# Side-chain changes in a nanobody against a DUF4286 protein

The target is a DUF4286 domain-containing protein from Xanthomonadales.

Target sequence: MSAVIYEVNLQVRPDLAAAYLAWLHGHVAEILALPGFEAATIARDREATDDGWLQLCCHYRLRDADALETYLREHAPRLRADGITRFGDGFRARRRILDLLG

Starting nanobody, numbered sequentially along the chain: EVQLVESGGRLVRTGGSLRLSCAASGFTYLIESMGWFRQAPGKEREVVAAIYVDGGKTWHADFVKGRFTISRDNAKNTVYLQMNSLKPEDTAVYYCAASEEYSGWFKEEDVKYWGQGTQVTVSS

Computed backbone of the complex, before any changes:
């Protein structure tokens, strides 16, 4: 079983950017403490979206795909709901899974 | 390639019940939300119900509230629409819809993928 990267691509409305980033650091730290998470990074895209929103990319390394499946089943609903409740339509998110090859 | 395959549409009597299903496959990104739209002859397509795939939040249009329920199979990328107390005005083609992006509440403009549609006909 190989490690996987859980990639979360985010776009944040400019007037919410500071609050979102402050929340996101705590959010990522909470996720990193869960079983199977080995590392996490938050990066900012140097370009905004065409409509001016801040772009962020979170990468979480998990030990294997089974650990990610457990996270998605048992933890993600609560953690995603927190962001939706706080920020509503002020952010956009897309998520994908990458196999770590090196 | 992304595919949404609806099933379950048929002819039913007023007051009857029907369950639609939609199976999703082929996504590059994880599905963020799925929903149902409908379009009656000569009318604009309208959103019926939506569900965030993770998190379990649902939304239902006022004209179906209490009669239709959207739900999801946790083990599959499959969403259901349970339709009870059907009325002739529910006659329409029902479309499954999906988005790989969360962007607030489910909206037609955020839909990236559409199914082919399934016909529901409610007779008197």
């Amino acid at each position: 079983m190989s490690a996987v990267i859980y990639e979360v691509n985010l776009q944040v409305r400019p007037d919410l950017a500071a609050a979102y980033l402050a929340w996101l650091h705590g959010h990522v730290a909470e996720i990193l403490a869960l079983p199977g998470f080995e590392a996490a990074t938050i990066a900012r895209d140097r370009e905004a979206t065409d409509d001016g929103w801040l772009q962020l990319c979170c990468h979480y390394r998990l030990r294997d795909a089974d650990a990610l499946e457990t996270y998605l089943r048992e933890h993600a609903p609560r953690l995603r709901a927190d962001g939706i409740t706080r920020f509503g339509d002020g952010f956009r998110a897309r998520r994908r899974i990458l196999d770590l090859l090196g | 390639e992304v595919q949404l395959v609806e099933s379950g549409g048929r002819l039913v009597r007023t007051g009857g019940s029907l369950r639609l299903s939609c199976a999703a496959s082929g996504f590059t990104y994880l599905i963020e939300s799925m929903g149902w739209f409908r379009q009656a002859p000569g009318k604009e397509r309208e959103v019926v119900a939506a569900i965030y795939v993770d998190g379990g939040k649902t939304w239902h249009a006022d004209f179906v509230k209490g009669r239709f329920t959207i739900s999801r199979d946790n083990a599959k990328n499959t969403v259901y629409l349970q339709m009870n107390s059907l009325k002739p005005e529910d006659t329409a083609v029902y479309y499954c819809a999906a988005s790989e992006e969360y962007s607030g509440w489910f909206k037609e403009e955020d839909v990236k993928y559409w199914g082919q549609g399934t016909q529901v006909t409610v007779s008197s």

All structures here are computed, and the effect of each change is inferred from a predicted interface rather than measured.

## CDR1 and CDR2

Y29Q — predicted call: about the same as the start. The binder's Tyr29 lies against target Arg94, Arg95 and Arg96, whereas Gln29 rests on Leu72 in a target helix. One set of contacts seems to substitute for the other, and the starting design remains the running best.

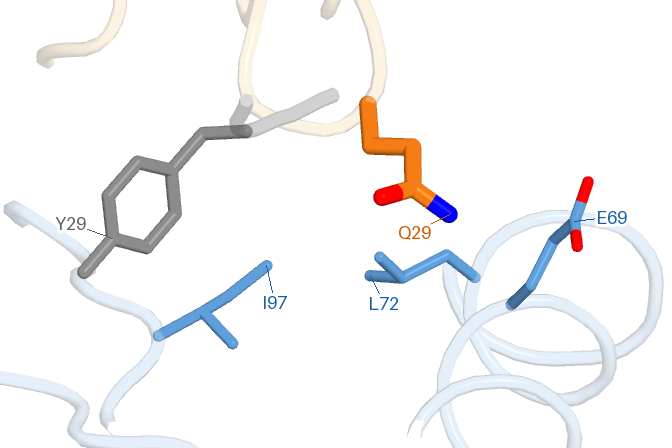
Y29Q with the old binder laid onto the new pose, showing the old side chain in gray, the new one in orange, and target Glu69, Leu72 and Ile97 in blue. Here and below, any dashes link polar atoms that lie close in one sampled model; the text counts only contacts that most of the models share.

Under L30K, predicted binding to the target is far worse. The binder's Leu30 sits against target Arg95 and shares a backbone hydrogen bond with it. The lysine variant cannot be placed reliably, so there are no new contacts to read, but a positive charge beside an arginine is a plausible problem. Leu30 stays.

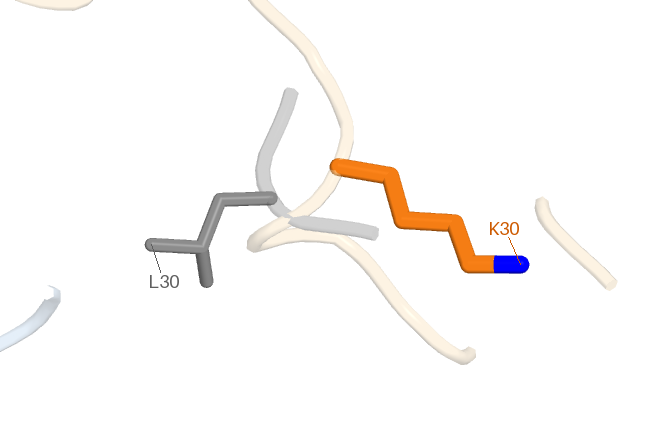
L30K, with the old binder superimposed on the new pose.

When D54S is modeled, the complex is greatly stabilized. Asp54 in CDR2 forms a salt bridge with target Arg80, while Ser54 only grazes target Pro77, Arg80 and Ile84. The gains appear in CDR1, where Phe27 now meets target Leu72, and Tyr29 touches target Arg73 and makes a backbone hydrogen bond to Arg80. Giving up the salt bridge apparently lets the nanobody settle into a better position. D54S is carried forward in the running best.

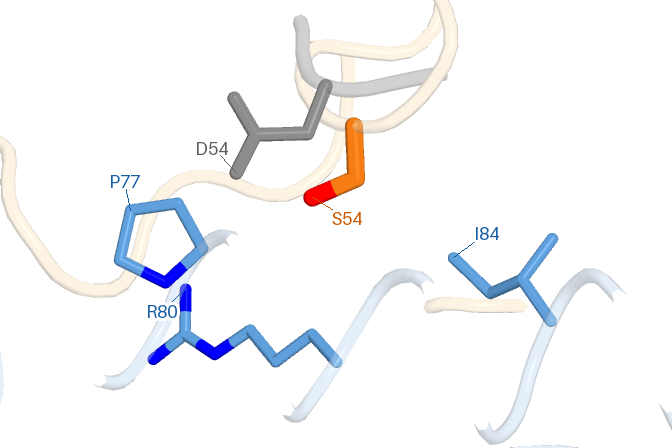
D54S near target Pro77, Arg80 and Ile84, with the old binder overlaid on the new pose.

L30H — predicted call: far worse than the running best. The binder's Leu30 now lies against target Leu72 and Ile97. His30 keeps only Ile97, and the binder's Phe27 also loses Leu72. A flat, polar ring is probably a poor match for these aliphatic side chains.

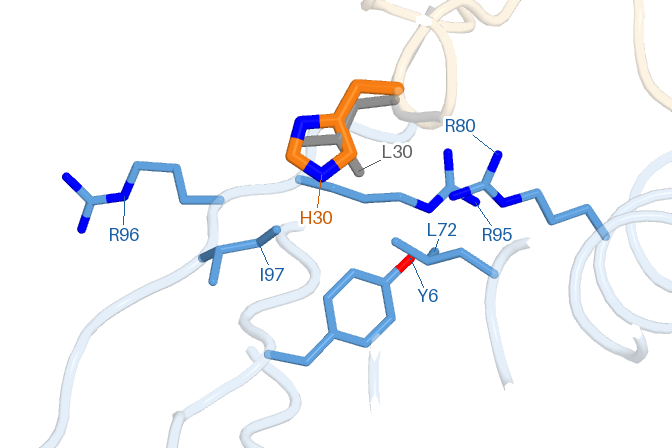
L30H among target Tyr6, Leu72, Arg80, Arg95, Arg96 and Ile97.

Under I31Q, computed binding is much weaker. Both Ile31 and Gln31 of the binder merely brush target Arg80, so direct contacts do not explain the drop. Nearby, however, the binder's Phe27 comes off target Leu72 and Ile97, and its Tyr29 loses the backbone hydrogen bond to Arg80. A hydrophobic residue at 31 may help hold CDR1 in shape.

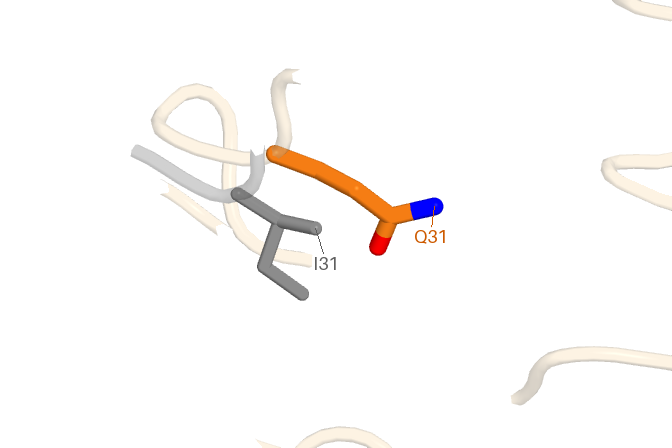
Close-up of I31Q in the binder.

When Y29L is modeled, the stability of the complex is essentially unaffected. The binder's Tyr29 touches target Glu69, Leu72 and Arg73, with hydrogen bonds to Glu69 and Arg80. Leu29 keeps only the packing against Glu69 and Leu72. Elsewhere, the binder's Phe27 loses target Leu72, and its Tyr102 trades packing against target Ala93 for Gly88. The extra polar contacts of Tyr29 seem to add little, but with no gain the running best keeps it.

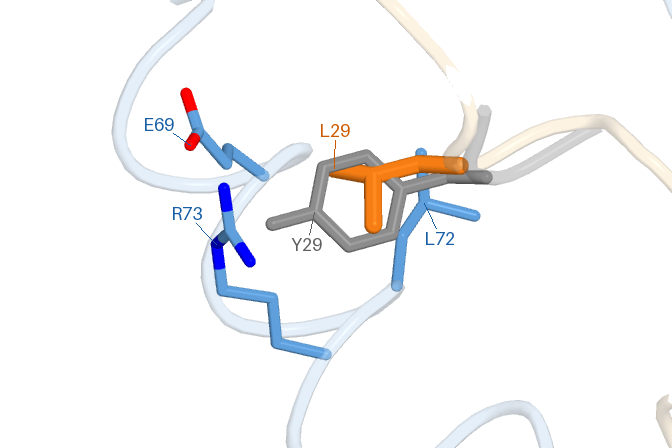
Y29L beside target Glu69, Leu72 and Arg73.

F27I — predicted call: worse. The binder's Phe27 reaches target Leu72 and Ile97, while Ile27 finds no lasting contact. The binder also loses the Tyr29 hydrogen bond to target Arg80 and the packing of Leu30 against Leu72 and Tyr102 against Ala93. A new contact between its Ser54 and target Pro77 does not compensate. Isoleucine is hydrophobic too, so the ring's reach and shape are probably what matter.

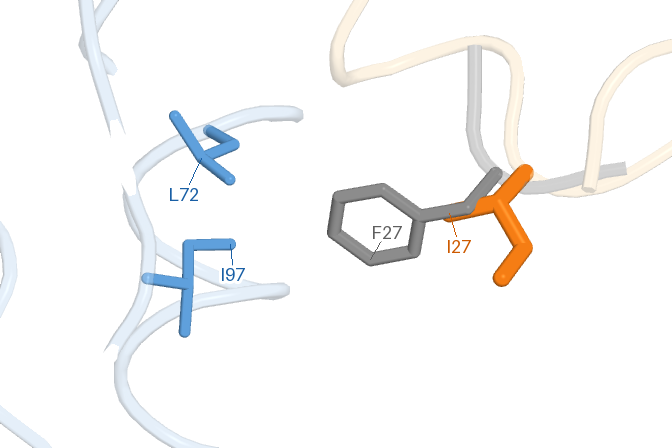
F27I with target Leu72 and Ile97.

## CDR3 at the target strand, and position 31

Under E101L, predicted binding is better. The binder's Glu101 lies along target Arg94 and forms a salt bridge with it. Leu101 keeps the packing without the charge, while the binder's Tyr102 stops packing against target Ala93. Arginine has a long aliphatic stem, and leucine may cover it without the cost of stripping water from a carboxylate. E101L joins D54S in the running best.

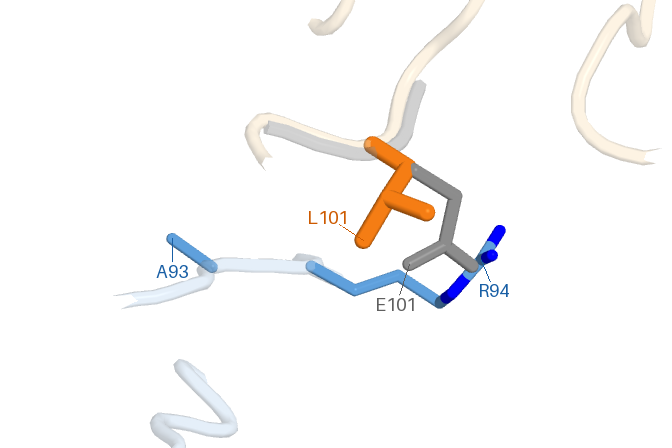
E101L next to target Ala93 and Arg94.

When L101I is modeled, the complex is destabilized. Both isomers touch target Arg94, so the visible differences lie elsewhere: the binder's Phe27 loses target Leu72 and Ile97, while its Ser54 gains Pro77. Branching closer to the backbone may shift how the whole nanobody sits. Leu101 stays.

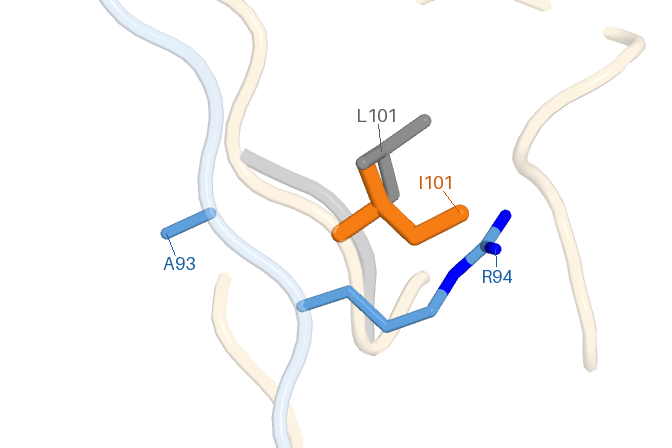
L101I next to target Ala93 and Arg94.

I31L — predicted call: no real difference. Like isoleucine, the binder's Leu31 hardly reaches target Arg80, and its Tyr102 regains packing against target Ala93. Set beside I31Q, this suggests that position 31 needs aliphatic character more than a particular branching pattern. The running best keeps Ile31.

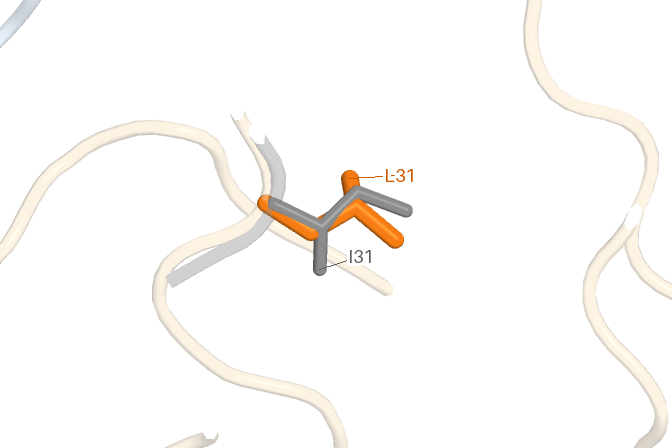
Close-up of I31L in the binder.

## Around CDR3 and the target loop

Under G55W+Y102M, expected binding is far worse. In the running best, Gly55 just skims target Ala81. The binder's Tyr102 nestles against target Ile84, Gly88 and Phe91, hydrogen-bonds to the Gly88 backbone, and pairs its own backbone with Ala93. The variant has no dependable pose. Either added bulk at 55 or loss of the phenol at 102 could be responsible, and this trial cannot separate them.

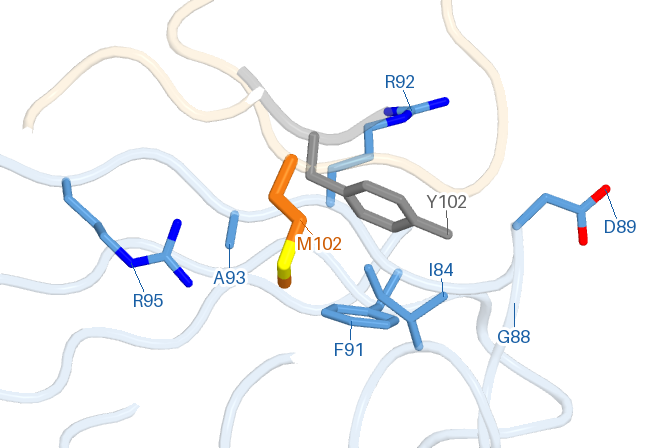
The Y102M change with target Ile84, Gly88, Asp89, Phe91, Arg92, Ala93 and Arg95.

When Y102R+D110T is modeled, the complex is strongly destabilized. The binder's Arg102 keeps both of tyrosine's hydrogen bonds and lies against target Ile84, Phe91 and Ala93, though no longer against Gly88. Its Thr110 loses the faint contact Asp110 has with target Arg94. The binder's Lys57 gains a salt bridge to target Asp89, and its Ser54 comes off Arg80. These contacts hardly explain so large a drop. A charge on a hydrophobic patch may be costly, but D110T could also contribute.

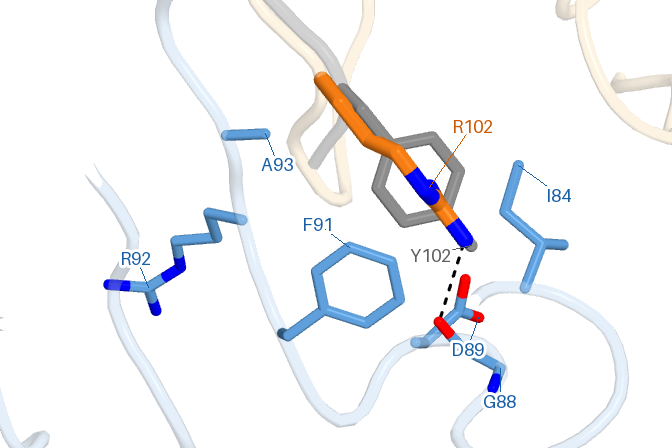
The Y102R change with target Ile84, Gly88, Asp89, Phe91, Arg92 and Ala93.

E100Q — predicted call: about the same. With or without its charge, binder residue 100 only skirts target Ala93, Arg94 and Arg95. The binder's Lys57 gains a salt bridge to target Asp89, while target Arg80 loses its salt bridge with binder Glu32 and its packing with Ser54. These shifts may roughly cancel, and the change is not kept.

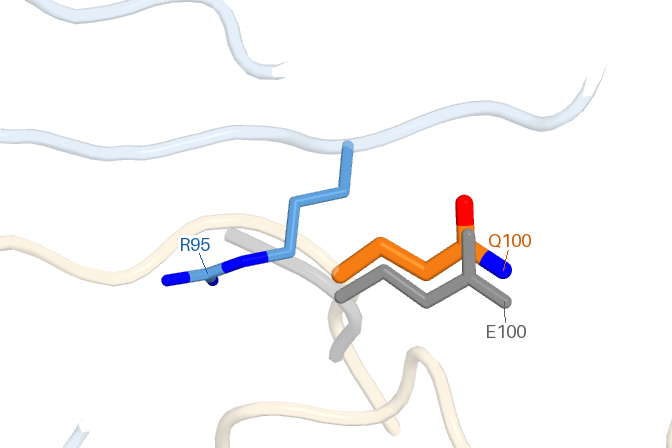
E100Q near target Arg95.

Under Y102I+G104D, predicted binding falls sharply. The binder's Ile102 touches target Ile84, Phe91 and Ala93 and keeps the backbone pairing, but loses both the packing and the hydrogen bond at Gly88. Its Gly104 lies at the fringe of target Asp89, and Asp104 at the fringe of Asp89 and Arg92. Losing the hold on the loop and bringing two carboxylates near each other are both possible causes, and neither is isolated.

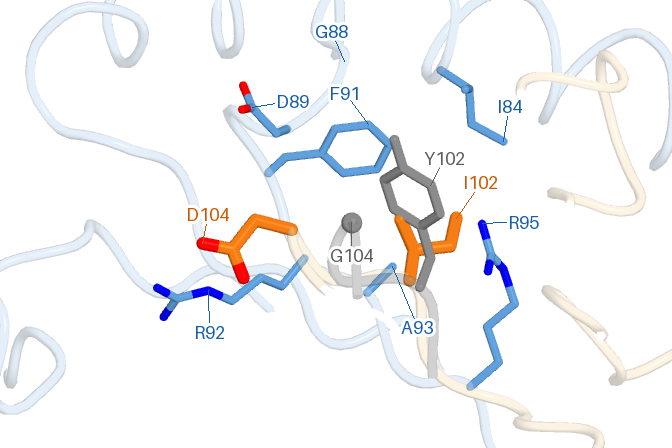
Y102I+G104D with target Ile84, Gly88, Asp89, Phe91, Arg92, Ala93 and Arg95.

## CDR1, CDR2 and the target helices

When Y29L is modeled on the running best that now includes Leu101, the complex is about as stable as before. The binder's Leu29 holds target Glu69 and Leu72 but gives up Arg73 and the backbone hydrogen bond to Arg80. Its Glu32 gains packing against Arg80, and its Phe27 loses Leu72. Leucine again looks like an even trade, so Tyr29 stays.

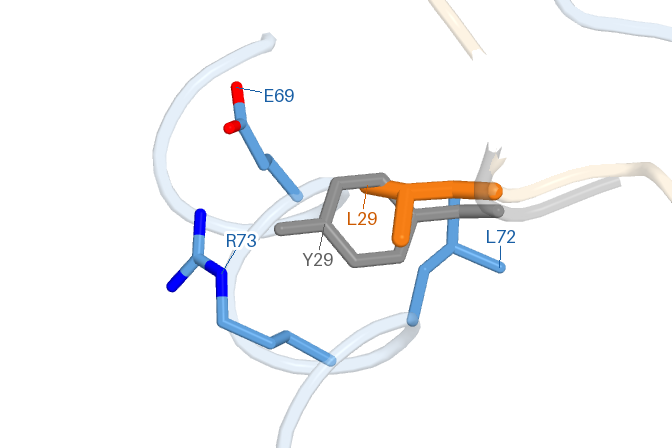
Y29L beside target Glu69, Leu72 and Arg73.

Y29L+S54V — predicted call: better. The binder's Leu29 touches target Glu69 and Leu72, this time keeping the backbone hydrogen bond to Arg80. Where its Ser54 rests on target Arg80 alone, Val54 also covers Ala81 and Ile84. Since Y29L alone is neutral on the same background, the gain probably comes from valine fitting this largely nonpolar stretch of helix, although the two changes may cooperate. Both enter the running best.

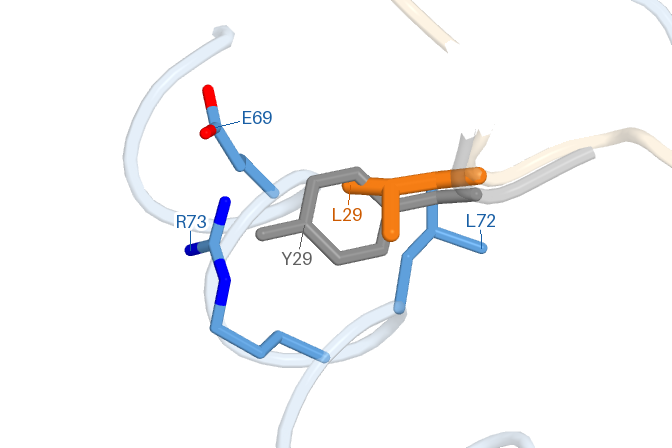
The Y29L change with target Glu69, Leu72 and Arg73.

Under L30D, computed binding is far worse. The binder's Leu30 fits against target Leu72, Arg95 and Ile97. Asp30 instead makes a hydrogen bond to target Tyr6 and a salt bridge to Arg80, and the binder's Leu29 slips off target Glu69. The new polar bonds apparently cannot repay the lost hydrophobic packing, which agrees with the lysine and histidine trials here.

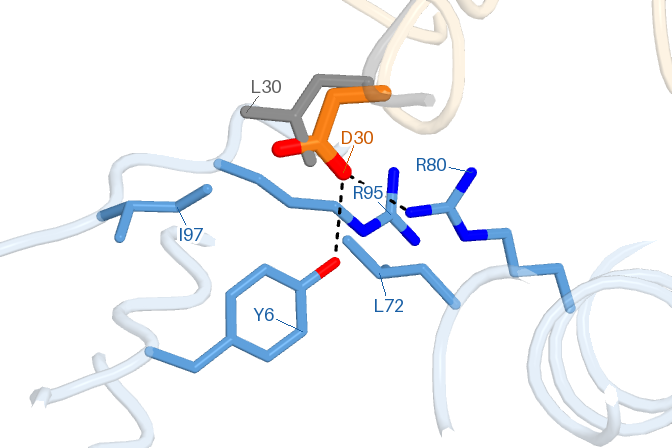
L30D among target Tyr6, Leu72, Arg80, Arg95 and Ile97.

When I31Y+E100Q is modeled, the complex is severely destabilized. The binder's Ile31 and Glu100 have only marginal target contacts, and the variant gives no trustworthy pose to compare. E100Q alone is neutral on an earlier background, so suspicion falls on Tyr31, which may be too bulky to support CDR1. That remains an inference, as I31Y is not tried alone.

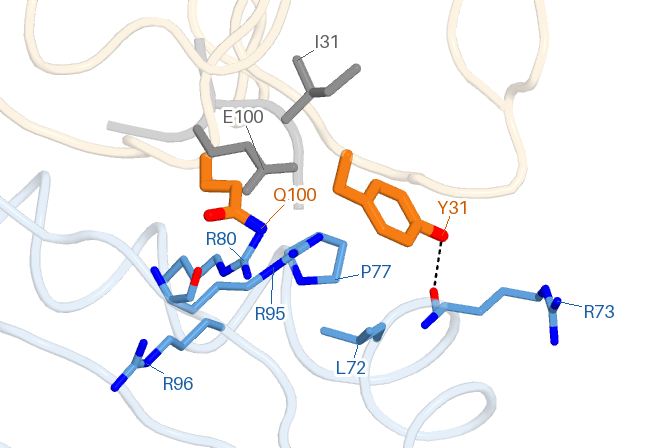
I31Y+E100Q with target Leu72, Arg73, Pro77, Arg80, Arg95 and Arg96.

E32Q — predicted call: far worse. The binder's Glu32 forms salt bridges with target Arg80 on the helix and Arg95 on the strand. Gln32 is left with a hydrogen bond to Arg95. The two side chains are nearly the same size, so the missing negative charge is the likely cause, and Glu32 stays.

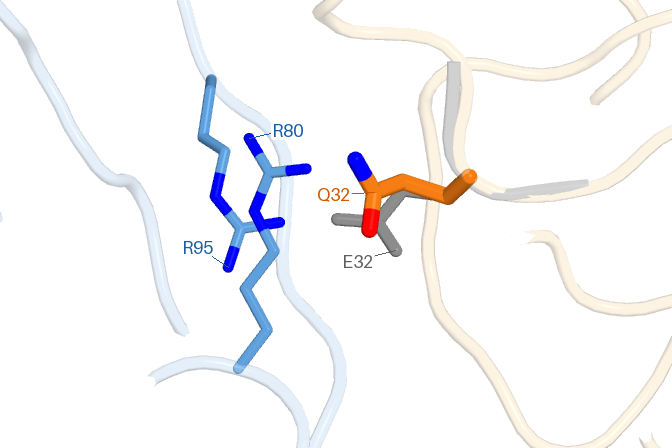
E32Q with target Arg80 and Arg95.

## The whole interface

The overall best design is Y29L+D54V+E101L relative to the start. Its interface is modeled with confidence, and its predicted binding is far better than that of the starting nanobody.

Final sequence: EVQLVESGGRLVRTGGSLRLSCAASGFTLLIESMGWFRQAPGKEREVVAAIYVVGGKTWHADFVKGRFTISRDNAKNTVYLQMNSLKPEDTAVYYCAASELYSGWFKEEDVKYWGQGTQVTVSS

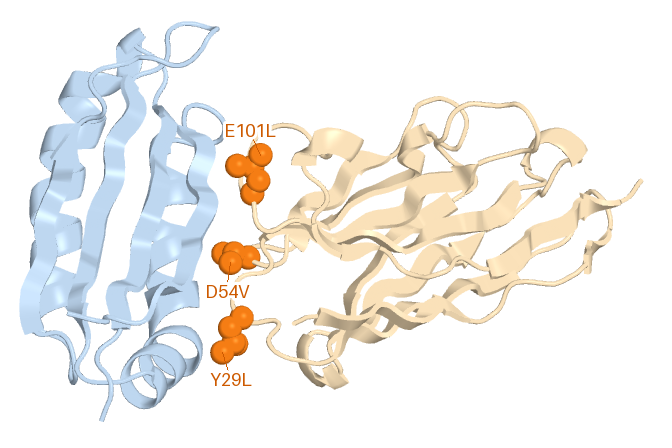
The whole final complex, with the target in pale blue, the binder in pale orange and the side chains that differ from the start as orange spheres.

The predictions favor a hydrophobic CDR1 over target Leu72 and Ile97, with a phenylalanine ring at binder position 27 and leucine at 30. Position 31 does best with isoleucine or leucine, despite scarcely meeting the target, while 29 accepts tyrosine or leucine. In CDR2, they favor a small uncharged residue at 54, with valine against target Arg80, Ala81 and Ile84 in the best design. In CDR3, they favor leucine at 101 along target Arg94 and tyrosine at 102 against Ile84, Gly88, Phe91 and Ala93, with the binder's Ser103 resting on target Arg92. The case for Tyr102 is less direct, because every replacement comes with a second change.

Although this face of the target is rich in arginine, the predictions favor acidic residues only selectively. The binder's Glu32, between target Arg80 and Arg95, is worth keeping, whereas 54 and 101 do better without their salt bridges. The changes to avoid are polar or charged residues at 30, glutamine and probably tyrosine at 31, isoleucine at 27 or 101, and loss of the charge at 32.